The target was a bacterial peptidyl-prolyl cis-trans isomerase: MKKSLLTGLVLSALSLPSFATEVDIHTNLGNIRVDLNEQAAPNTVKNFLRYVDEGFYEGVIFHRVIKGFMVQGGGFTPDLERKTTHRAIAYEGNNGLYNQRGTLAMARTNDPNSATSQFFINHVDNAFLNHGARGGAGYTVFAEVISGMEVVDQIANVPTRTVGSYQNVPSTPVTIEKITRVN

The starting binder was a nanobody of 123 residues: QVQLQESGGGLVQAGDSLRLSCAASGRTLSIFTMGWFRQAPGKEREFVAASDYTTSYADSVKGRFTISRNNAKNTVYLQMNSLKPEDTAVYYCVASTSPNFDSMSKPSEYAYWGQGTQVTVSS

This is the structural model for those sequences.
């Protein structure tokens, strides 16, 4: 007992992988807790946390909601005014993570190196968004939902409308009240 | 998977109008960026129009062509007014879905392609 447990206990106590970085996305429909993957997407996670720490996401909406695809937000106020962002970050989507249900990835333009503040939560598995799926860049996965996927499902099911040229806008705003670090 | 089938091409005279239709099967269009490309003989495929986050048009067709869709019928349309001989091409319906927030104007951005419909505009 003493010989094996003492050795095993010491090794187990020294298993100090990078501490998981978790955030809570507080929405008017409920809380979504996500685990950020600093190892797979270090600059993307650093960028996301910069916006979190600045309070950038407070009052920002999920402005593009498509049931059976994804819920996208992080760029617009409820009046559909785009917020000013920091410089775009380089693409990190060749990182071994996949756009599966419950993962978070960065939205961008057709330039893979154009992500800023906007992100989306995959409502279903979206393999066509993965690196290499279309012979080139995909969308950088940087996090996953660890609780509150039922809130994501609620967001995905809200009524939507077209507002000017913007399609799939929630008829009643789905608002990020704040994003907070978990300890 | 999505399968796309164009229709409505044909031979018309300069100044005429023509409406192309594209029927989709497999998945509903409501989740897709839909678009049109065209290819004239000996030329590369060129962007015509897309309906996605925003609606966009190639400069050569702005004010003359209108993209629209009927999601209940799983159909996208290209209304082509004031046709010119330069509009002669095979027209391809295209589809993809992405979280992009700009127009998808490059052929490589579209996962699904129809077989094309010929439009010929005589002078």
């Amino acid at each position: 007992m003493k010989k094996s447990l003492l050795t095993g206990l010491v090794l187990s106590a020294l298993s100090l992988p990078s501490f998981a970085t978790e955030v809570d996305i507080h929405t008017n429909l409920g809380n979504i807790r996500v685990d950020l993957n600093e190892q797979a997407a270090p600059n993307t996670v650093k960028n996301f946390l910069r916006y979190v720490d600045e309070g950038f996401y407070e009052g920002v909406i999920f402005h593009r909601v498509i049931k059976g695809f994804m819920v996208q937000g992080g760029g617009f106020t409820p009046d559909l005014e785009r917020k000013t962002t920091h410089r775009a970050i380089a693409y990190e989507g060749n990182n071994g993570l996949y756009n599966q249900r419950g993962t978070l990835a960065m939205a961008r333009t057709n330039d893979p190196n154009s992500a800023t503040s906007q992100f989306f939560i995959n409502h279903v598995d979206n393999a066509f968004l993965n690196h290499g799926a279309r012979g080139g860049a995909g969308y950088t996965v940087f996090a996953e939902v660890i609780s509150g996927m039922e809130v994501v499902d609620q967001i995905a099911n809200v009524p939507t409308r077209t507002v000017g040229s913007y399609q799939n806008v929630p008829s009643t705003p789905v608002t990020i009240e704040k994003i907070t670090r978990v300890n | 998977q999505v399968q796309l089938q164009e229709s409505g091409g044909g031979l018309v005279q300069a100044g005429d109008s023509l409406r192309l239709s594209c029927a989709a099967s497999g998945r509903t269009l409501s989740i897709f960026t839909m678009g049109w490309f065209r290819q004239a003989p000996g030329k590369e495929r060129e962007f015509v129009a897309a309906s996605d986050y925003t609606t966009s048009y190639a400069d050569s067709v702005k004010g003359r062509f209108t993209i629209s869709r009927n999601n209940a019928k799983n159909t996208v349309y290209l209304q082509m007014n004031s046709l010119k001989p330069e509009d002669t091409a095979v027209y391809y319906c295209v589809a993809s879905t992405s979280p992009n927030f700009d127009s998808m104007s490059k052929p490589s951005e579209y996962a699904y392609w129809g077989q094309g419909t010929q439009v010929t505009v005589s002078s």

Residues are numbered sequentially along each chain, without an antibody scheme. Every structure here was computed, and every outcome was read from those models rather than measured.

The nanobody began with CDR3 laid across the target's Phe69, Phe120, Phe128, Leu129 and Tyr139 and along its loop from Ala107 to Asn110. CDR2 met the target's Arg64, Phe76, Tyr166 and Gln167, while CDR1 rested on its Ile66.

The first step changed aspartate 102 to glutamine and lysine 106 to tyrosine, both in CDR3, and predicted binding got worse. Asp102 had lain against the target's Thr109 and hydrogen-bonded to the backbone of its Asn110, which Lys106 only grazed. The variant could not be placed reliably, and neither change could be blamed individually.

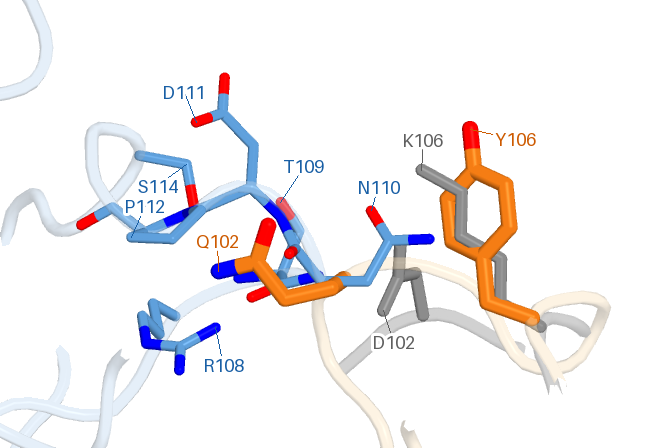
Aspartate 102 to glutamine and lysine 106 to tyrosine, overlaid on the earlier pose near the target's Thr109 and Asn110, with old side chains gray, new ones orange and target residues blue. Only one of the repeated predictions is pictured each time, with dashes for its possible hydrogen bonds; the text counts only contacts that most of the models share.

Threonine 97 to leucine, in CDR3, was evaluated next, and the prediction was strongly favorable. Like threonine, leucine sat against the target's Phe69 and Phe128, but its longer, wholly nonpolar side chain probably covered those rings better. Backbone hydrogen bonds also appeared from Leu97 to the target's Arg134 and from the binder's Ser30 to the target's Asn168. This design became the incumbent, the one to beat.

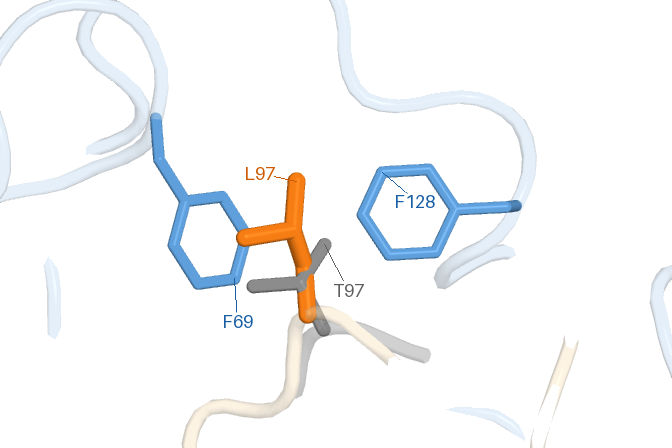
Threonine 97 to leucine, beside the target's Phe69 and Phe128.

The leucine 97 to glycine variant was predicted to engage the target far less strongly than the incumbent, and it had no dependable pose. Glycine offers the two phenylalanines no side chain and may also have loosened the loop. Leucine stayed.

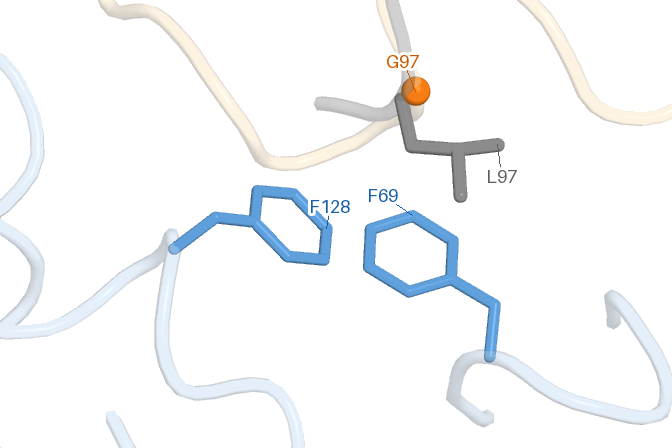
Leucine 97 to glycine, overlaid on the earlier pose at the target's Phe69 and Phe128.

For tyrosine 53 to tryptophan, in CDR2, the computed verdict was an improvement. In the incumbent, tyrosine touched the target's His63, Phe76 and Tyr166. Tryptophan kept these and reached Arg64 and Val169 too, suggesting that the broader ring filled this largely aromatic site better. The binder's Asn71 gained a hydrogen bond to the target's Gln167, while its Thr54 left the target's Tyr166. Trp53 was carried forward.

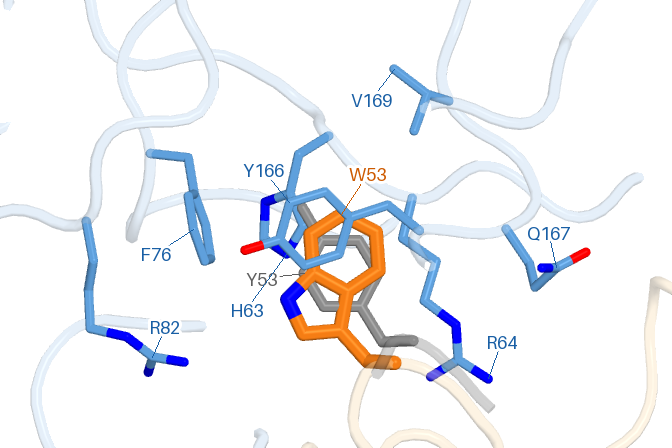
Tyrosine 53 to tryptophan, among the target's His63, Arg64, Phe76, Tyr166 and Val169.

When it came to phenylalanine 101 to tyrosine, in CDR3, predicted binding stayed about where it was. Either ring lay against the target's Ala107, Arg108, Thr109 and Gln118, with the same backbone-to-backbone hydrogen bond to Arg108. The hydroxyl seemed tolerated but found no evident partner, and small gains elsewhere made little difference. Phe101 remained.

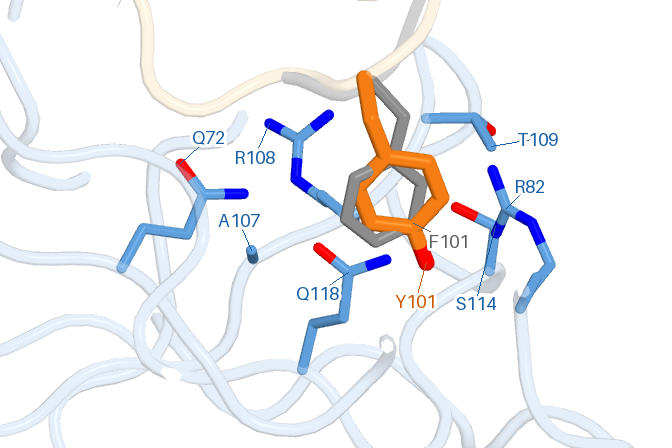
Phenylalanine 101 to tyrosine, by the target's Ala107, Arg108, Thr109 and Gln118.

Leucine 97 to tyrosine was assessed, and the computed call was strongly unfavorable. Tyrosine still touched the target's Phe69 and Phe128. Elsewhere, the binder's Thr54 regained the target's Tyr166, and its Ser105 lost a hydrogen bond to the target's Asn110. These contacts hardly explained so large a drop, though a rigid ring with a polar tip may have fitted poorly. The incumbent stood.

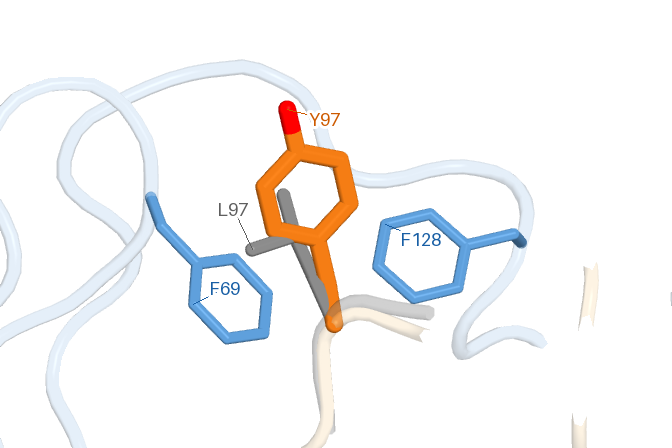
Leucine 97 to tyrosine, against the target's Phe69 and Phe128.

The tryptophan 53 to lysine variant was modelled as binding much more weakly than the incumbent. The pose shifted, and lysine gave up the tryptophan's whole site for a hydrogen bond to the target's Thr160. New contacts formed elsewhere, but hydrogen bonds to the target's Arg134, Gln167 and Asn168 disappeared. A thin, positive side chain was presumably a poor substitute among aromatic rings and beside an arginine. Tryptophan was kept.

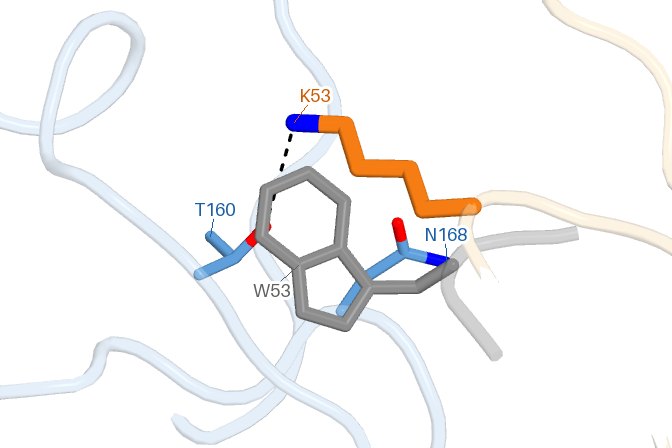
Tryptophan 53 to lysine near the target's Thr160 and Asn168, with the earlier binder overlaid on the new pose.

Serine 30 to arginine in CDR1 came with aspartate 52 to histidine in CDR2, and the predicted result was a gain over the incumbent. Ser30 had bonded through its backbone to the target's Asn168, whereas arginine's long side chain reached the backbone of the target's Lys67. Position 52 made only glancing contact before and after. The binder's Trp53 now leaned on the target's Gln167 and paired backbones with it, and its Thr54 met the target's Tyr166, although its Asn71, Ser96 and Ser105 lost hydrogen bonds. Both changes were carried forward, with no way to divide the credit.

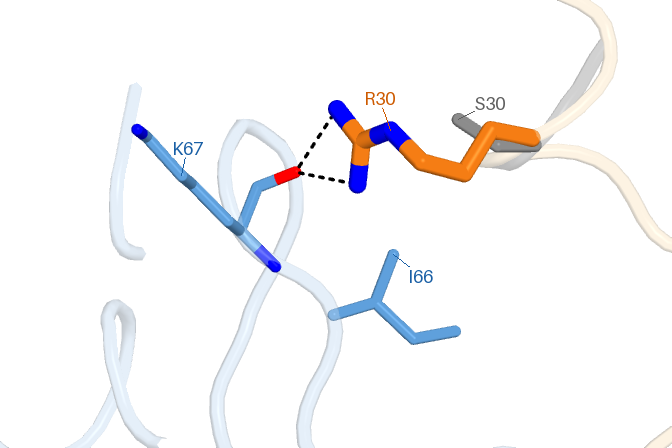
Serine 30 to arginine near the target's Ile66 and Lys67, with the earlier binder overlaid on the new pose.

With serine 51 to proline in CDR2 and serine 108 to alanine in CDR3, predicted binding got much worse. Position 51 merely brushed the target's Gln167 either way, while the binder's residue 108 lost its backbone hydrogen bond to the target's Arg134. The bonds from the binder's Arg30 and Thr55 to the target's Lys67 and Ser165 also went. Proline may have distorted CDR2, but the changes were not separated, and neither was kept.

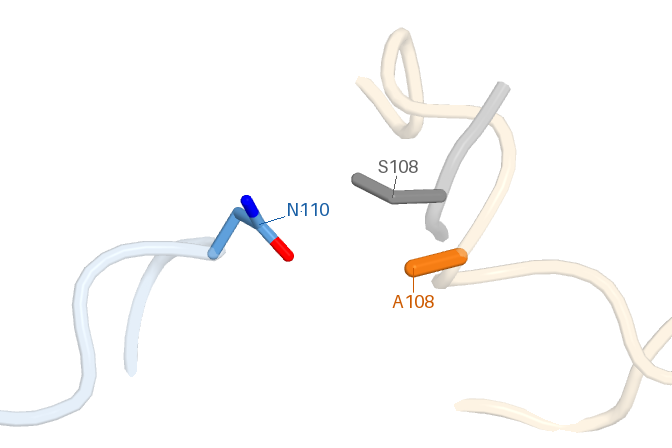
Serine 108 to alanine, near the target's Asn110.

Glutamate 109 to aspartate, in CDR3, was judged strongly unfavorable in the prediction. Glutamate had rested on the target's Asn110, and aspartate instead made a backbone hydrogen bond to its Arg134. The binder's His52 and Ser96 gained hydrogen bonds, but its Arg30 and Thr55 lost theirs, and its Asn100 left the target's Arg108. Since the charge was unchanged, the shorter reach was the likelier cause. Glu109 stayed.

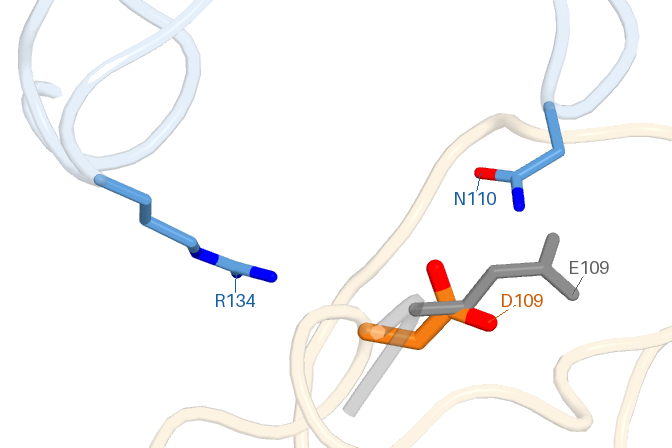
Glutamate 109 to aspartate, with the target's Asn110 and Arg134.

The leucine 97 to valine variant was expected to bind far less strongly than the incumbent. Valine kept the target's Phe69 but lost its Phe128. Being hydrophobic was apparently not enough, and valine, short and branched near the backbone like the original threonine, probably lacked leucine's fit. The change was dropped.

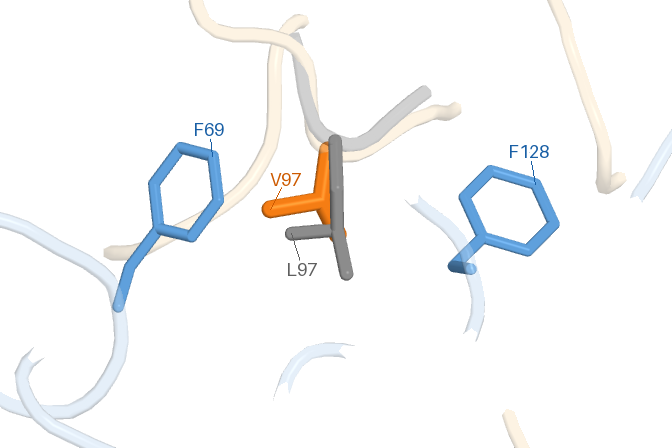
Leucine 97 to valine, beside the target's Phe69 and Phe128.

For asparagine 100 to tyrosine, in CDR3, the computed verdict was a large loss. Asparagine had nestled against the target's Arg108, Thr109 and Tyr139, hydrogen-bonding to the last. The variant had no trustworthy pose, perhaps because a bulky ring could not replace a compact amide there. Asn100 was retained.

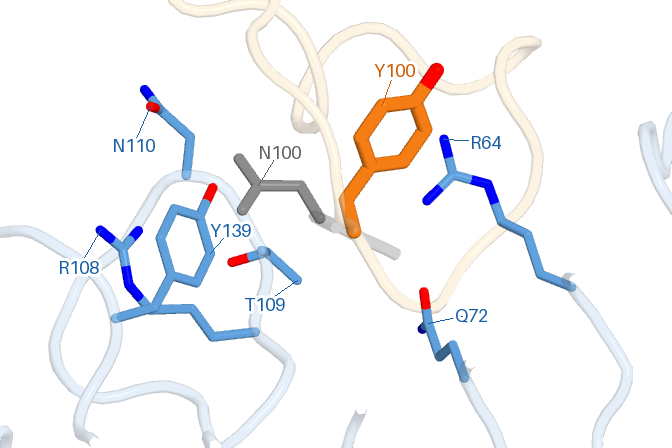
Asparagine 100 to tyrosine, near the target's Arg108, Thr109 and Tyr139.

When proline 99 to phenylalanine was combined with glutamate 109 to aspartate, both in CDR3, predicted binding fell sharply. Pro99 had sat against the target's Phe120, Leu129 and Tyr139, its backbone bonded to the target's Gln72. No convincing pose emerged. Asp109 had already been costly alone, so this step said little about phenylalanine, and the incumbent held.

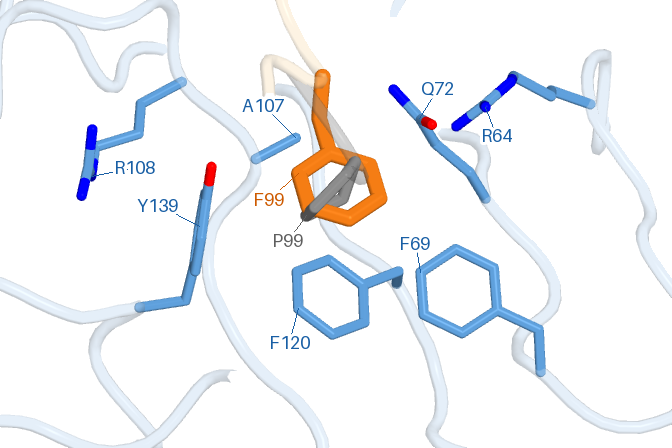
Proline 99 to phenylalanine, among the target's Gln72, Phe120 and Tyr139.

Proline 99 to phenylalanine was then evaluated alone, and the prediction was strongly unfavorable. The ring kept proline's partners and added others, including the target's Phe69, Met70 and Ala107. However, the pose shifted, parting the binder's Arg30, Ile31 and Trp53 from the target's Lys67, Ile66 and His63, respectively. The bigger residue seemed to fit only by displacing the nanobody. This enzyme family acts on prolyl bonds, so the pocket may simply have suited proline, which stayed.

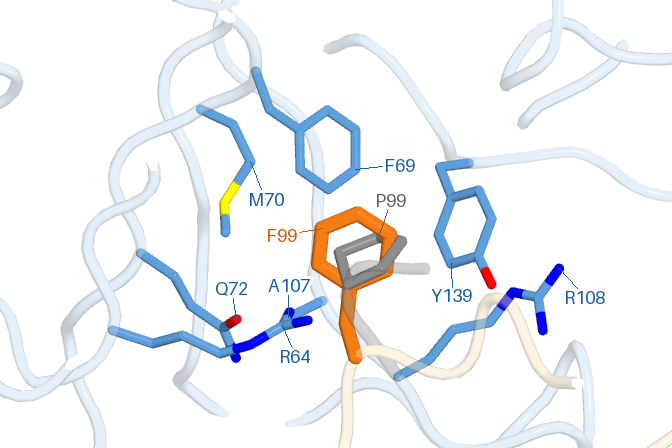
Proline 99 to phenylalanine, with the target's Phe69, Met70, Gln72, Ala107 and Tyr139.

The aspartate 102 to alanine variant was predicted to engage the target far more weakly than the incumbent, and it could not be positioned with confidence. Aspartate's contact with the target's Thr109 seemed too modest to explain that. Its carboxylate may have steadied the loop or favored the neighboring target backbone, which would also fit the earlier glutamine variant. Asp102 remained.

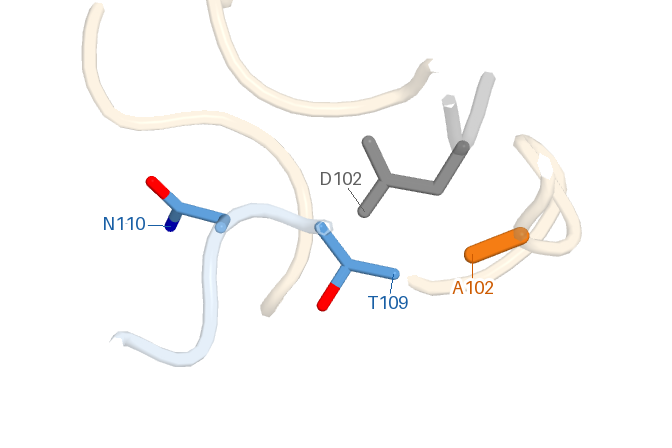
Aspartate 102 to alanine, beside the target's Thr109 and Asn110.

The best design overall came from the eighth step and carried Arg30, His52, Trp53 and Leu97. Its modelled interface was confident, and its predicted binding was far better than the starting nanobody's.

Its sequence was: QVQLQESGGGLVQAGDSLRLSCAASGRTLRIFTMGWFRQAPGKEREFVAASHWTTSYADSVKGRFTISRNNAKNTVYLQMNSLKPEDTAVYYCVASLSPNFDSMSKPSEYAYWGQGTQVTVSS

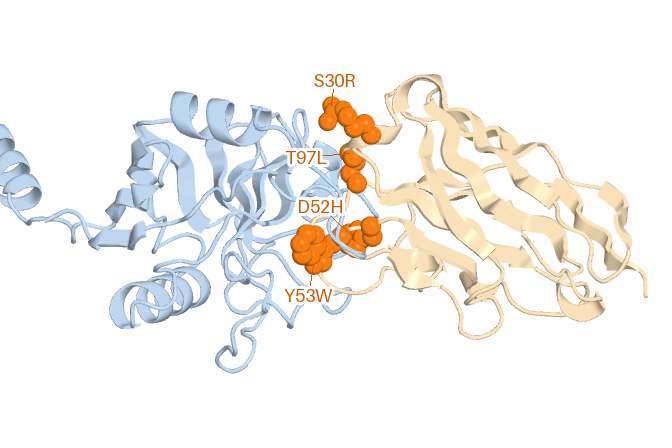
The whole final complex, with the target pale blue, the binder pale orange and the side chains that differ from the start as orange spheres.

Against this target, the predictions favored a closely fitted CDR3 supported by a broad aromatic residue in CDR2. They favored leucine at binder position 97, across the target's Phe69 and Phe128, and tryptophan at 53, among its His63, Arg64, Phe76, Tyr166 and Val169. At the binder's CDR3 tip, they preferred compact proline at 99, a small hydrogen-bonding amide at 100 and aspartate at 102, and accepted either phenylalanine or tyrosine at 101. Binder position 109 did better with glutamate's reach toward the target's Asn110, and the binder's Arg30 and His52 were supported only as a pair. The models argued against glycine, valine or tyrosine at 97, lysine at 53, large rings at 99 or 100, trimming the acids at 102 or 109, and combining proline at 51 with alanine at 108.